The target is an anti-anti-sigma regulatory factor (an antagonist of anti-sigma factor) from Desulfobacteraceae: MVSKNQDKDGNLVMKIEGSLSAYDVGELKNRLLTGLTNYQGIVFDINGVTDCDTLGVQLLLSAKKTADKLNKTFHITGYSQSIQDAVTGVGLKAEDFLCFSKEA

The starting binder is an antibody Fv, with heavy (HC) and light (LC) variable domains: VH: EVQLVQSGAEVKKPGSSVKVSCKASGGSIRHSLISWVRQAPGQGLEWMGAIIVFLDDTNYAQKFQGRVTITADESTSTAYMELSSLRSEDTAVYYCARRDLQGNRGTYWGQGTLVTVSS VL: NFMLTQPHSVSESPGKTVTISCTRSSGSVDYYLYQWYQQRPGSAPTTVIYEDNKRPSGVPDRFSGSIDSSSNSASLTISGLKTEDEADYYCQSEDTSATEEIFGGGTKLTVL

Predicted starting complex, target first:
Amino acid sequence: MVSKNQDKDGNLVMKIEGSLSAYDVGELKNRLLTGLTNYQGIVFDINGVTDCDTLGVQLLLSAKKTADKLNKTFHITGYSQSIQDAVTGVGLKAEDFLCFSKEA
Amino acid sequence: EVQLVQSGAEVKKPGSSVKVSCKASGGSIRHSLISWVRQAPGQGLEWMGAIIVFLDDTNYAQKFQGRVTITADESTSTAYMELSSLRSEDTAVYYCARRDLQGNRGTYWGQGTLVTVSS
Amino acid sequence: NFMLTQPHSVSESPGKTVTISCTRSSGSVDYYLYQWYQQRPGSAPTTVIYEDNKRPSGVPDRFSGSIDSSSNSASLTISGLKTEDEADYYCQSEDTSATEEIFGGGTKLTVL
């Protein structure tokens, strides 16, 4: 049984429930930076995300960009209609995150 | 063996500022987290703040907010910590500590810089 | 905003085993990473354990780290104690809510 909140590759597994919005992005940014500075990467599980705004999308993009500069993993797993809508609402394509669950 | 070399000891008057340097040998500090930690005589380790160099992202302990400034110069591989409005309780050994974020290895510590604040 | 609580001092005889605890006041210990630093008198700290249980190169395998979920604590264990192990030991973990690195108060290890 795995008692750590990390996967077999050393990634921090972050499960987010509820809102990915302006009220929550400050604390989430800190967790993402802590993850990227202490772990091999991040797996961000969005199945529980029910609300997302532009700041939430910007945070995820910034986290991906930072991970790339550090040669670390940033994967998004699961699905959230709220994130899908927010991403398309700012003129971006869902494939820009590369790891969204999808029907192949 | 030591990968971080700090500037020498300083004696300062109350109300003045001090700027301590921390020069890394062996490679770029671009992808480093540089932390500053102090230790008053006979006391424990106290985190002051840190910089993620390539992001220029600084974070300060609330206790030092407004008095501490942490910077880095990638071209000289040197980080700096400046503490202003010095008081006698700021007498301490000041350490820099480096973690390579691309390797996620353990922390390496500088030798320490004694700052004495006395009238 | 949490605290890491260590015993103020511990002592043990050469050749024996000592365990130094580091109890987290809030948040699950399992969710965070823990580092341990050794500081001999007059010297800068050095890392003896990082990422809960990993040893940097040059640290002997008699130093080990562990996590105890039931007591919400990290532990440093030193077996085969030697007189050069006499030092102060600090645990450290991250505080994601305040973006601070938090140190325990330190434990003075005496080897008698």

The site is mostly helical. Numbering runs sequentially along each chain, without an antibody numbering scheme. At the start, HC His31, Phe54, Leu101 and Gln102 gather around target Leu70, while HC Ile52 rests on target Leu33 and Thr37. HC Arg99 hydrogen-bonds to target Asn38, and HC Asp57 forms a salt bridge with target Lys29. LC CDR3 covers target Asn30 and Thr34, and LC CDR1 reaches target Lys4, Asn5, Asn38 and Tyr39.

All structures here are modeled, so every effect on binding is a prediction, not a measurement. Each mutant is built from and compared with the parent, the best design so far.

## Mutant 1: LC position 96

What does LC T96L do in CDR3?

Prediction: Binding is expected to weaken. LC Thr96 sits against target Thr34, but with leucine the antibody has no reliable placement. A longer side chain may fit poorly here.

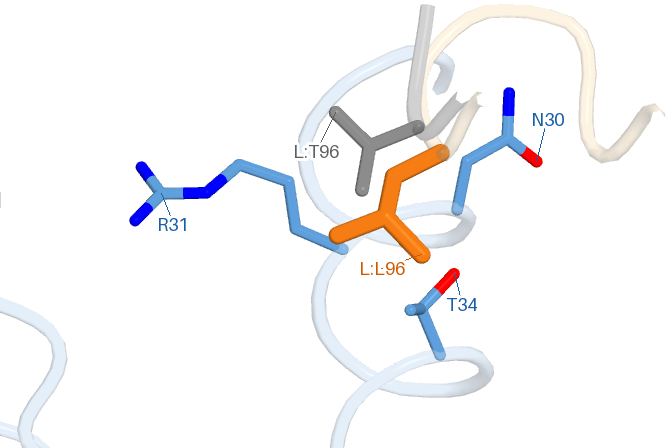
LC T96L overlaid on the parent's pose near target Asn30, Arg31 and Thr34, with the old side chain gray, the new one orange and target residues blue. These views use one predicted model apiece and draw its polar contacts as dashes; the text goes by what most predictions agree on, which may be fewer bonds.

## Mutant 2: Two isoleucines

How do LC V29I and T96I fare together?

Prediction: The mutant scores below the parent. LC Val29 has no steady target contact, whereas LC Thr96 touches target Thr34. The new binding mode is uncertain, and neither mutation can be blamed alone.

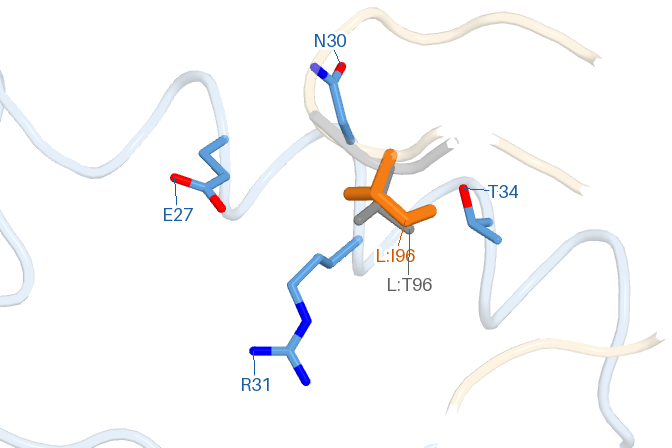
LC T96I overlaid on the parent's pose, beside target Glu27, Asn30, Arg31 and Thr34.

## Mutant 3: Both CDR3 loops

What if HC N104G accompanies LC T96L?

Prediction: The pair is expected to reduce affinity. HC Asn104 makes no consistent contact, and the mutant cannot be placed reliably. Glycine does not rescue the leucine, which already scores lower alone.

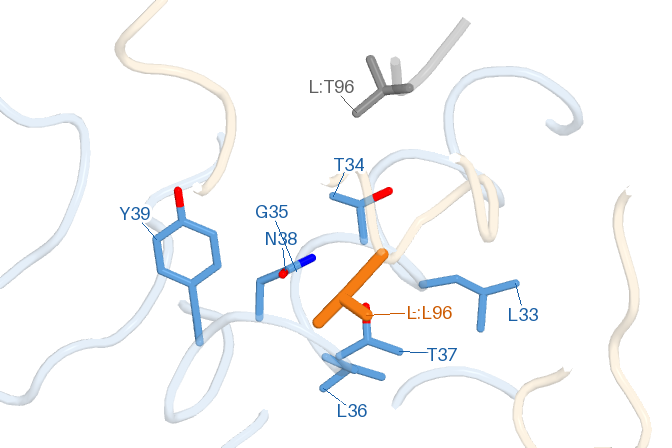
LC T96L overlaid on the parent's pose, along target Leu33 through Tyr39.

## Mutant 4: Two tryptophans

What comes of HC N104W with LC V29W?

Prediction: The mutant is inferior by the score. Neither original residue steadily touches the target, and no dependable complex emerges. The large rings might disturb their loops, but no contacts show this.

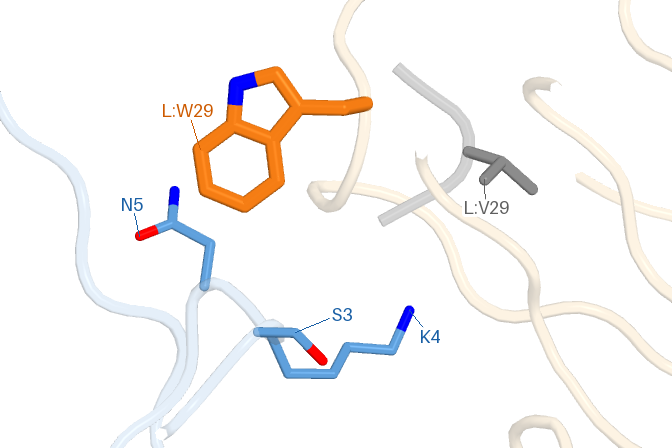
LC V29W overlaid on the parent's pose, near target Ser3, Lys4 and Asn5.

## Mutant 5: A charge reversal

How does LC E94R affect binding?

Prediction: Computed binding is weaker, so the starting design remains the parent. LC Glu94 lies against target Thr34, while the arginine mutant's position is unresolved. Either added length or reversed charge could be responsible.

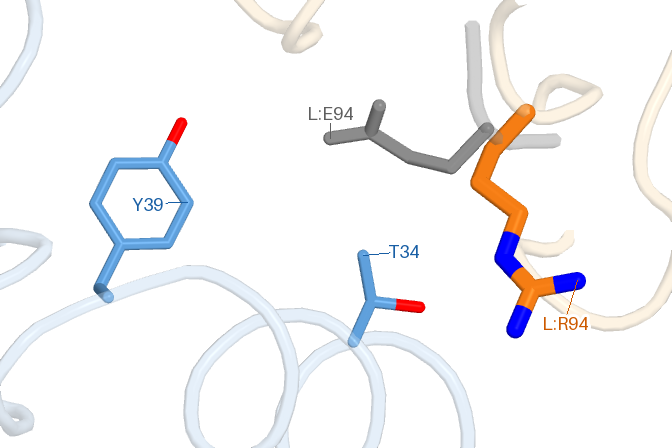
LC E94R overlaid on the parent's pose, with target Thr34 and Tyr39.

## Mutant 6: HC position 54

What happens when HC F54V removes a ring from CDR2?

Prediction: The mutation is expected to enhance affinity and is carried forward. Phenylalanine presses on target Lys69 and Leu70, whereas valine only grazes them, and the antibody shifts. HC Leu55 now meets target Thr66 and Lys69, and HC His31 hydrogen-bonds to that lysine's backbone.

In exchange, HC Gln102 loses its bond to the same backbone, HC Leu101 leaves target Leu70, and the HC Asp57 salt bridge breaks. The smaller residue may let its neighbors settle more favorably against the helix.

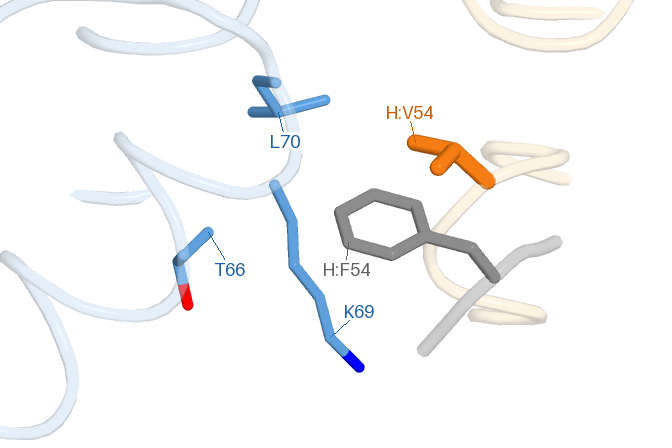
HC F54V beside target Thr66, Lys69 and Leu70.

## Mutant 7: HC position 99

What is the effect of HC R99H in CDR3?

Prediction: The mutant scores far below the parent. HC Arg99 hydrogen-bonds to target Asn38 and the backbone of target Thr37. Histidine yields no trustworthy complex, perhaps because it is too short to reach both partners.

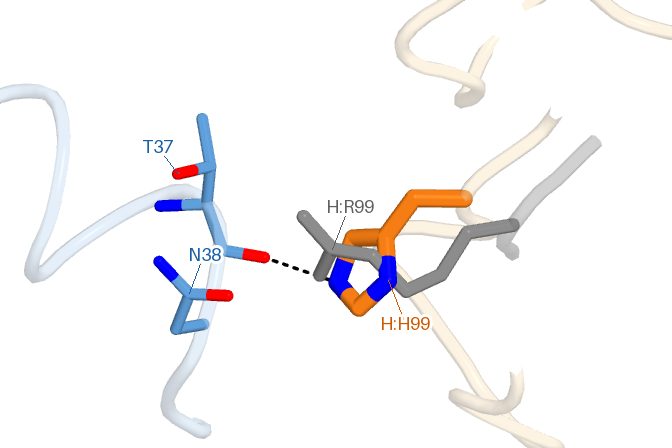
HC R99H with target Thr37 and Asn38.

## Mutant 8: LC position 94

How does LC E94N compare?

Prediction: Modeled binding is much weaker. In this parent, LC Glu94 hydrogen-bonds to target Asn38, and the mutant's contacts are uncertain. Arginine and asparagine both fall short, suggesting that glutamate's particular reach and acidic tip matter.

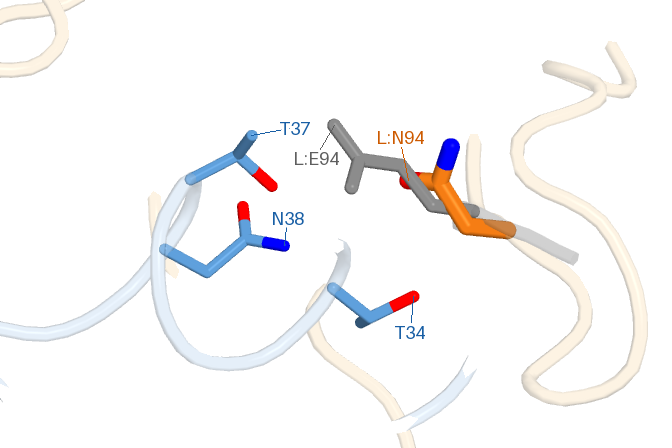
LC E94N near target Thr34, Thr37 and Asn38.

## Mutant 9: LC position 99

What does LC T99L change in CDR3?

Prediction: The mutant scores above the parent and replaces it. Threonine has no steady contact, while leucine nestles against target Asn30 and Leu33. Its longer, nonpolar side chain probably covers helix surface that threonine leaves exposed.

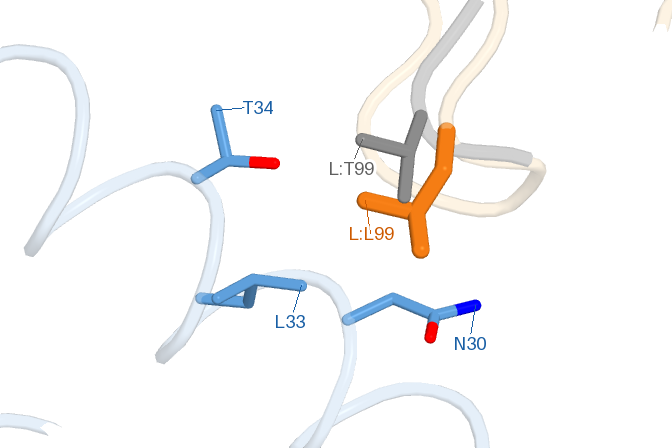
LC T99L with target Asn30, Leu33 and Thr34.

## Mutant 10: A longer acid

Does LC D30E in CDR1 alter the ranking?

Prediction: The score is about level, and the parent stays. Aspartate skims target Lys4, while glutamate forms a backbone hydrogen bond with it. That extra bond brings no evident benefit.

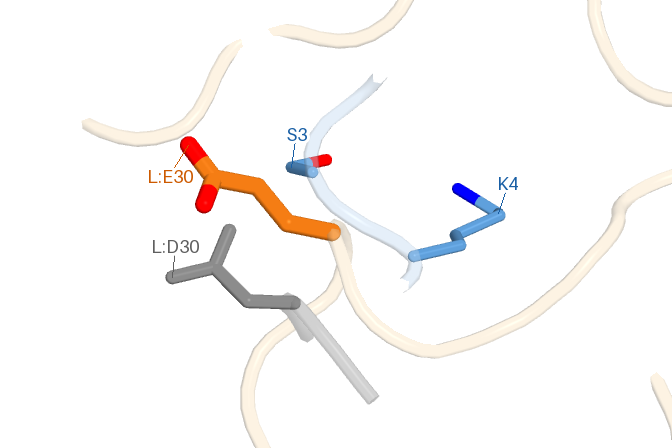
LC D30E beside target Ser3 and Lys4.

## Mutant 11: HC position 55

How does the interface respond to HC L55W?

Prediction: Affinity is expected to fall sharply. HC Leu55 fits against target Thr66, Lys69 and Leu70, and the tryptophan version has no convincing placement. Its rigid double ring is plausibly too bulky for this patch.

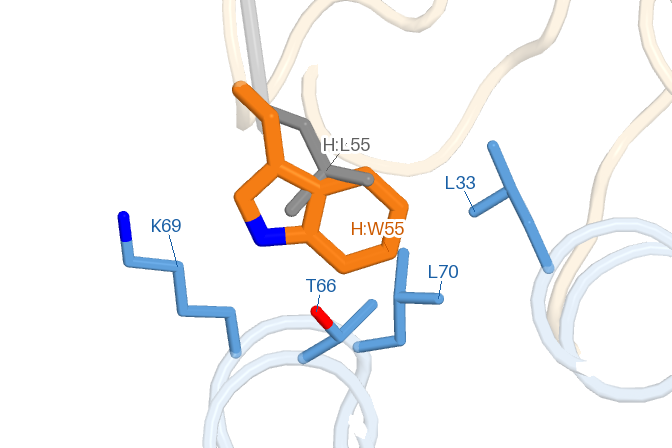
HC L55W overlaid on the parent's pose, with target Leu33, Thr66, Lys69 and Leu70.

## Mutant 12: Two LC charges

What follows from LC D30K plus T96D?

Prediction: Computed binding is about the same, and neither is kept. LC Lys30, like aspartate, only brushes the target's N-terminal stretch. LC Asp96 keeps threonine's current packing against target Arg31 and adds a salt bridge to it, but sits near the like-charged target Glu27. Attraction and repulsion may cancel.

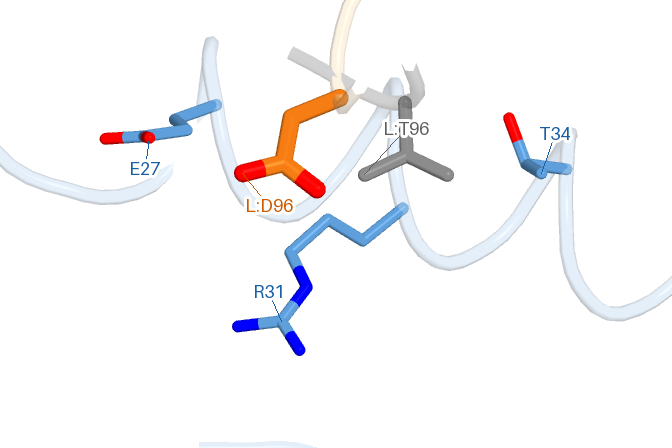
LC T96D with target Glu27, Arg31 and Thr34.

## Mutant 13: Two aspartates

Where do HC D57G and LC D30L leave the design?

Prediction: It is far inferior by the score. HC Asp57 loses its faint touch on target Leu33, LC Asp30 loses its own on target Lys4, and HC Ile52 no longer rests on target Leu33. Glycine may loosen HC CDR2, though the two mutations' effects are not separated.

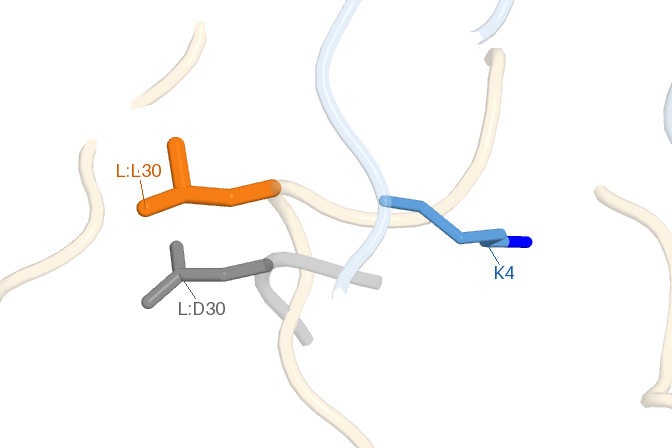
LC D30L near target Lys4.

## Mutant 14: LC CDR1 and CDR3

What do LC Y31D and A98T do together?

Prediction: The pair is predicted to strengthen binding, and both are kept. LC Tyr31 lies against target Met1, Val2 and Ser3, which aspartate scarcely reaches. LC position 98 grazes target Asn30 either way, and LC Val29 loses a backbone hydrogen bond to target Lys4. These contacts do not explain the gain.

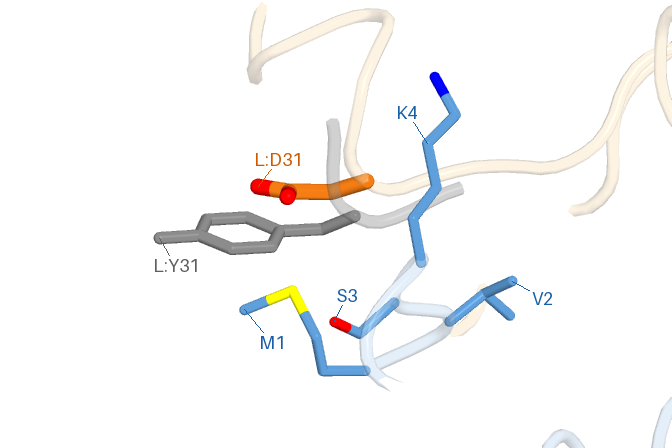
LC Y31D beside target Met1, Val2, Ser3 and Lys4.

## Mutant 15: Hydroxyl to methyl

How does LC T96V fare?

Prediction: It roughly ties with the parent and is not kept. Threonine now contacts target Val2 and Thr34, while valine contacts target Arg31 and Thr34. Their similar shape may explain the tolerance, although the larger leucine and isoleucine were tried on a different parent.

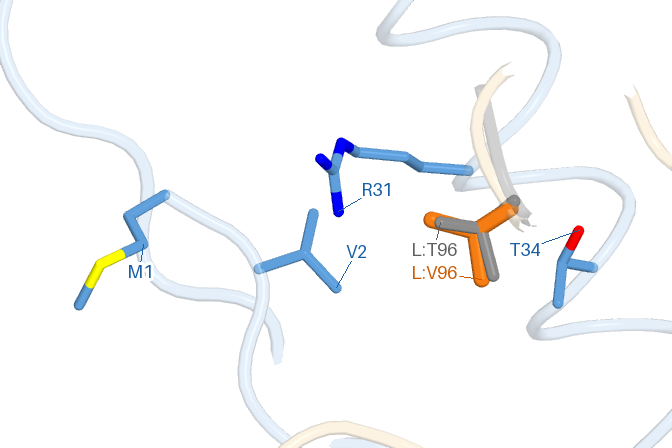
LC T96V with target Met1, Val2, Arg31 and Thr34.

## Mutant 16: A tyrosine and a valine

What results from HC L101Y with LC S97V?

Prediction: The mutant is superior by the score and becomes the parent. HC Tyr101 retains leucine's contact with target Thr37 and backbone hydrogen bond to target Lys72, and also reaches target Leu70. LC Val97, like serine, touches target Glu27 and makes a backbone hydrogen bond to target Asn30.

Elsewhere, HC Val54 and Leu55 close onto target Leu70, and HC Asp57 regains its salt bridge with target Lys29. A ring spanning two helices is an appealing explanation, but neither mutation is tested alone.

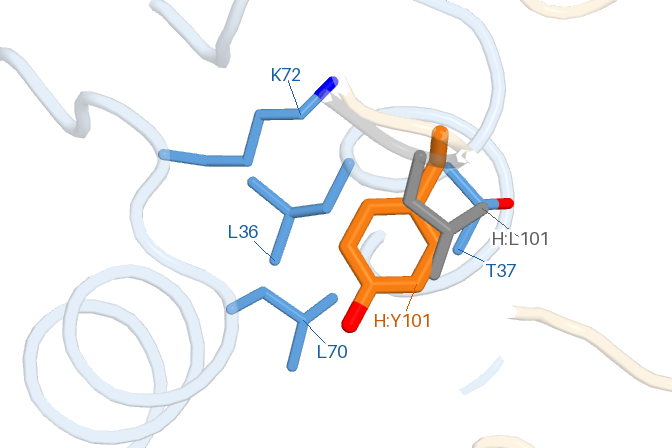
HC L101Y with target Leu36, Thr37, Leu70 and Lys72.

## Mutant 17: Two polar residues

What about HC Y101H combined with LC V29D?

Prediction: Expected affinity drops steeply. HC Tyr101 spans target Thr37 and Leu70, LC Val29 has no steady contact, and the mutant's arrangement is unclear. Histidine may cover the patch less well, or aspartate may unsettle LC CDR1.

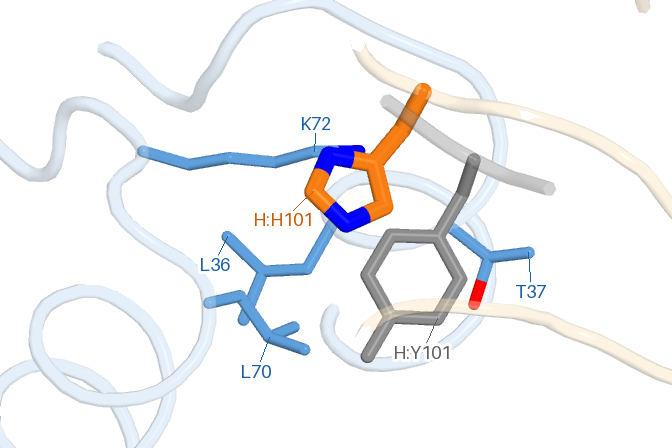
HC Y101H near target Leu36, Thr37, Leu70 and Lys72.

## Mutant 18: Acids to amides

How do HC D57Q and LC D31N compare with the parent?

Prediction: Modeled binding is essentially unchanged, so the parent stands. HC Gln57 gives up the salt bridge and only skims target Lys29 and Leu33. LC position 31 stays in light contact with the target's N-terminus, and LC Glu94 gains packing against target Thr34. The salt bridge appears dispensable, at least in this combination.

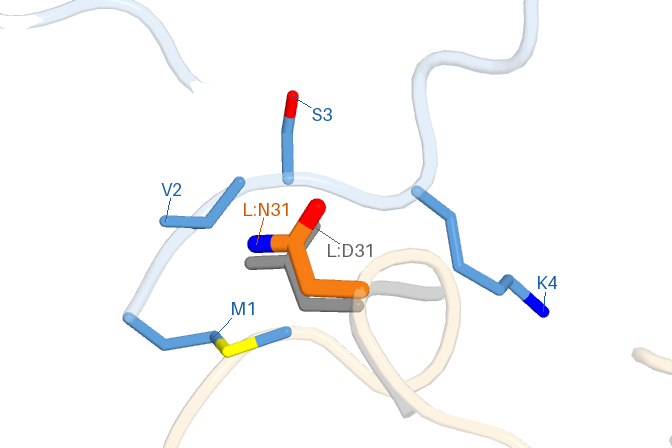
LC D31N beside target Met1, Val2, Ser3 and Lys4.

## What this target wants

The best design is mutant 16, carrying HC F54V and L101Y with LC Y31D, S97V, A98T and T99L. It scores far above the start and has a confidently predicted interface.

Its sequence is: VH: EVQLVQSGAEVKKPGSSVKVSCKASGGSIRHSLISWVRQAPGQGLEWMGAIIVVLDDTNYAQKFQGRVTITADESTSTAYMELSSLRSEDTAVYYCARRDYQGNRGTYWGQGTLVTVSS VL: NFMLTQPHSVSESPGKTVTISCTRSSGSVDDYLYQWYQQRPGSAPTTVIYEDNKRPSGVPDRFSGSIDSSSNSASLTISGLKTEDEADYYCQSEDTVTLEEIFGGGTKLTVL

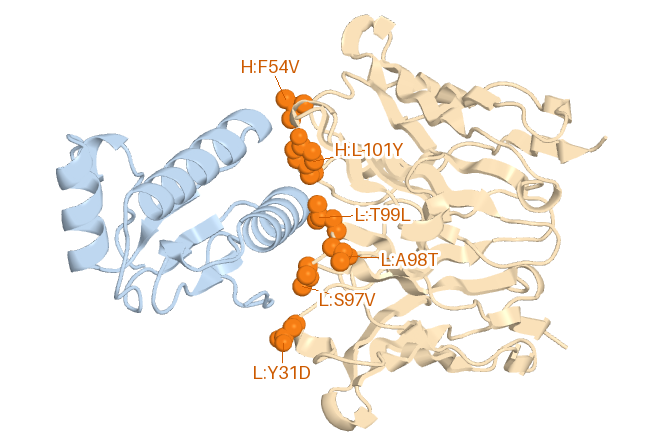
The final complex, with the target pale blue, the binder pale orange and side chains that differ from the start as orange spheres.

The predictions favor a polar anchor flanked by well-sized nonpolar contacts. The anchor is target Asn38, which hydrogen-bonds with HC Arg99 and LC Glu94, and through its backbone with HC Arg105. LC Leu33 rests against it and target Tyr39. Arginine at HC 99 and glutamate at LC 94 outscore every replacement tried.

Around target Leu70, the favored set is a small valine at HC 54, leucine at HC 55 and tyrosine at HC 101, the last supported only by paired mutations. HC His31 adds packing, and HC Gln102 bonds to the target backbone. Along the helix bearing target Asn30, Leu33 and Thr34, the models favor leucine at LC 99 alongside HC Ile52, with a compact residue at LC 96.

Extra contacts with the target's N-terminus show no clear predicted benefit, and neither do peripheral salt bridges. The predictions argue against bulky rings at HC 54 and 55, larger aliphatic residues at LC 96, possibly glycine at HC 57, and replacing the arginine and glutamate that hold target Asn38.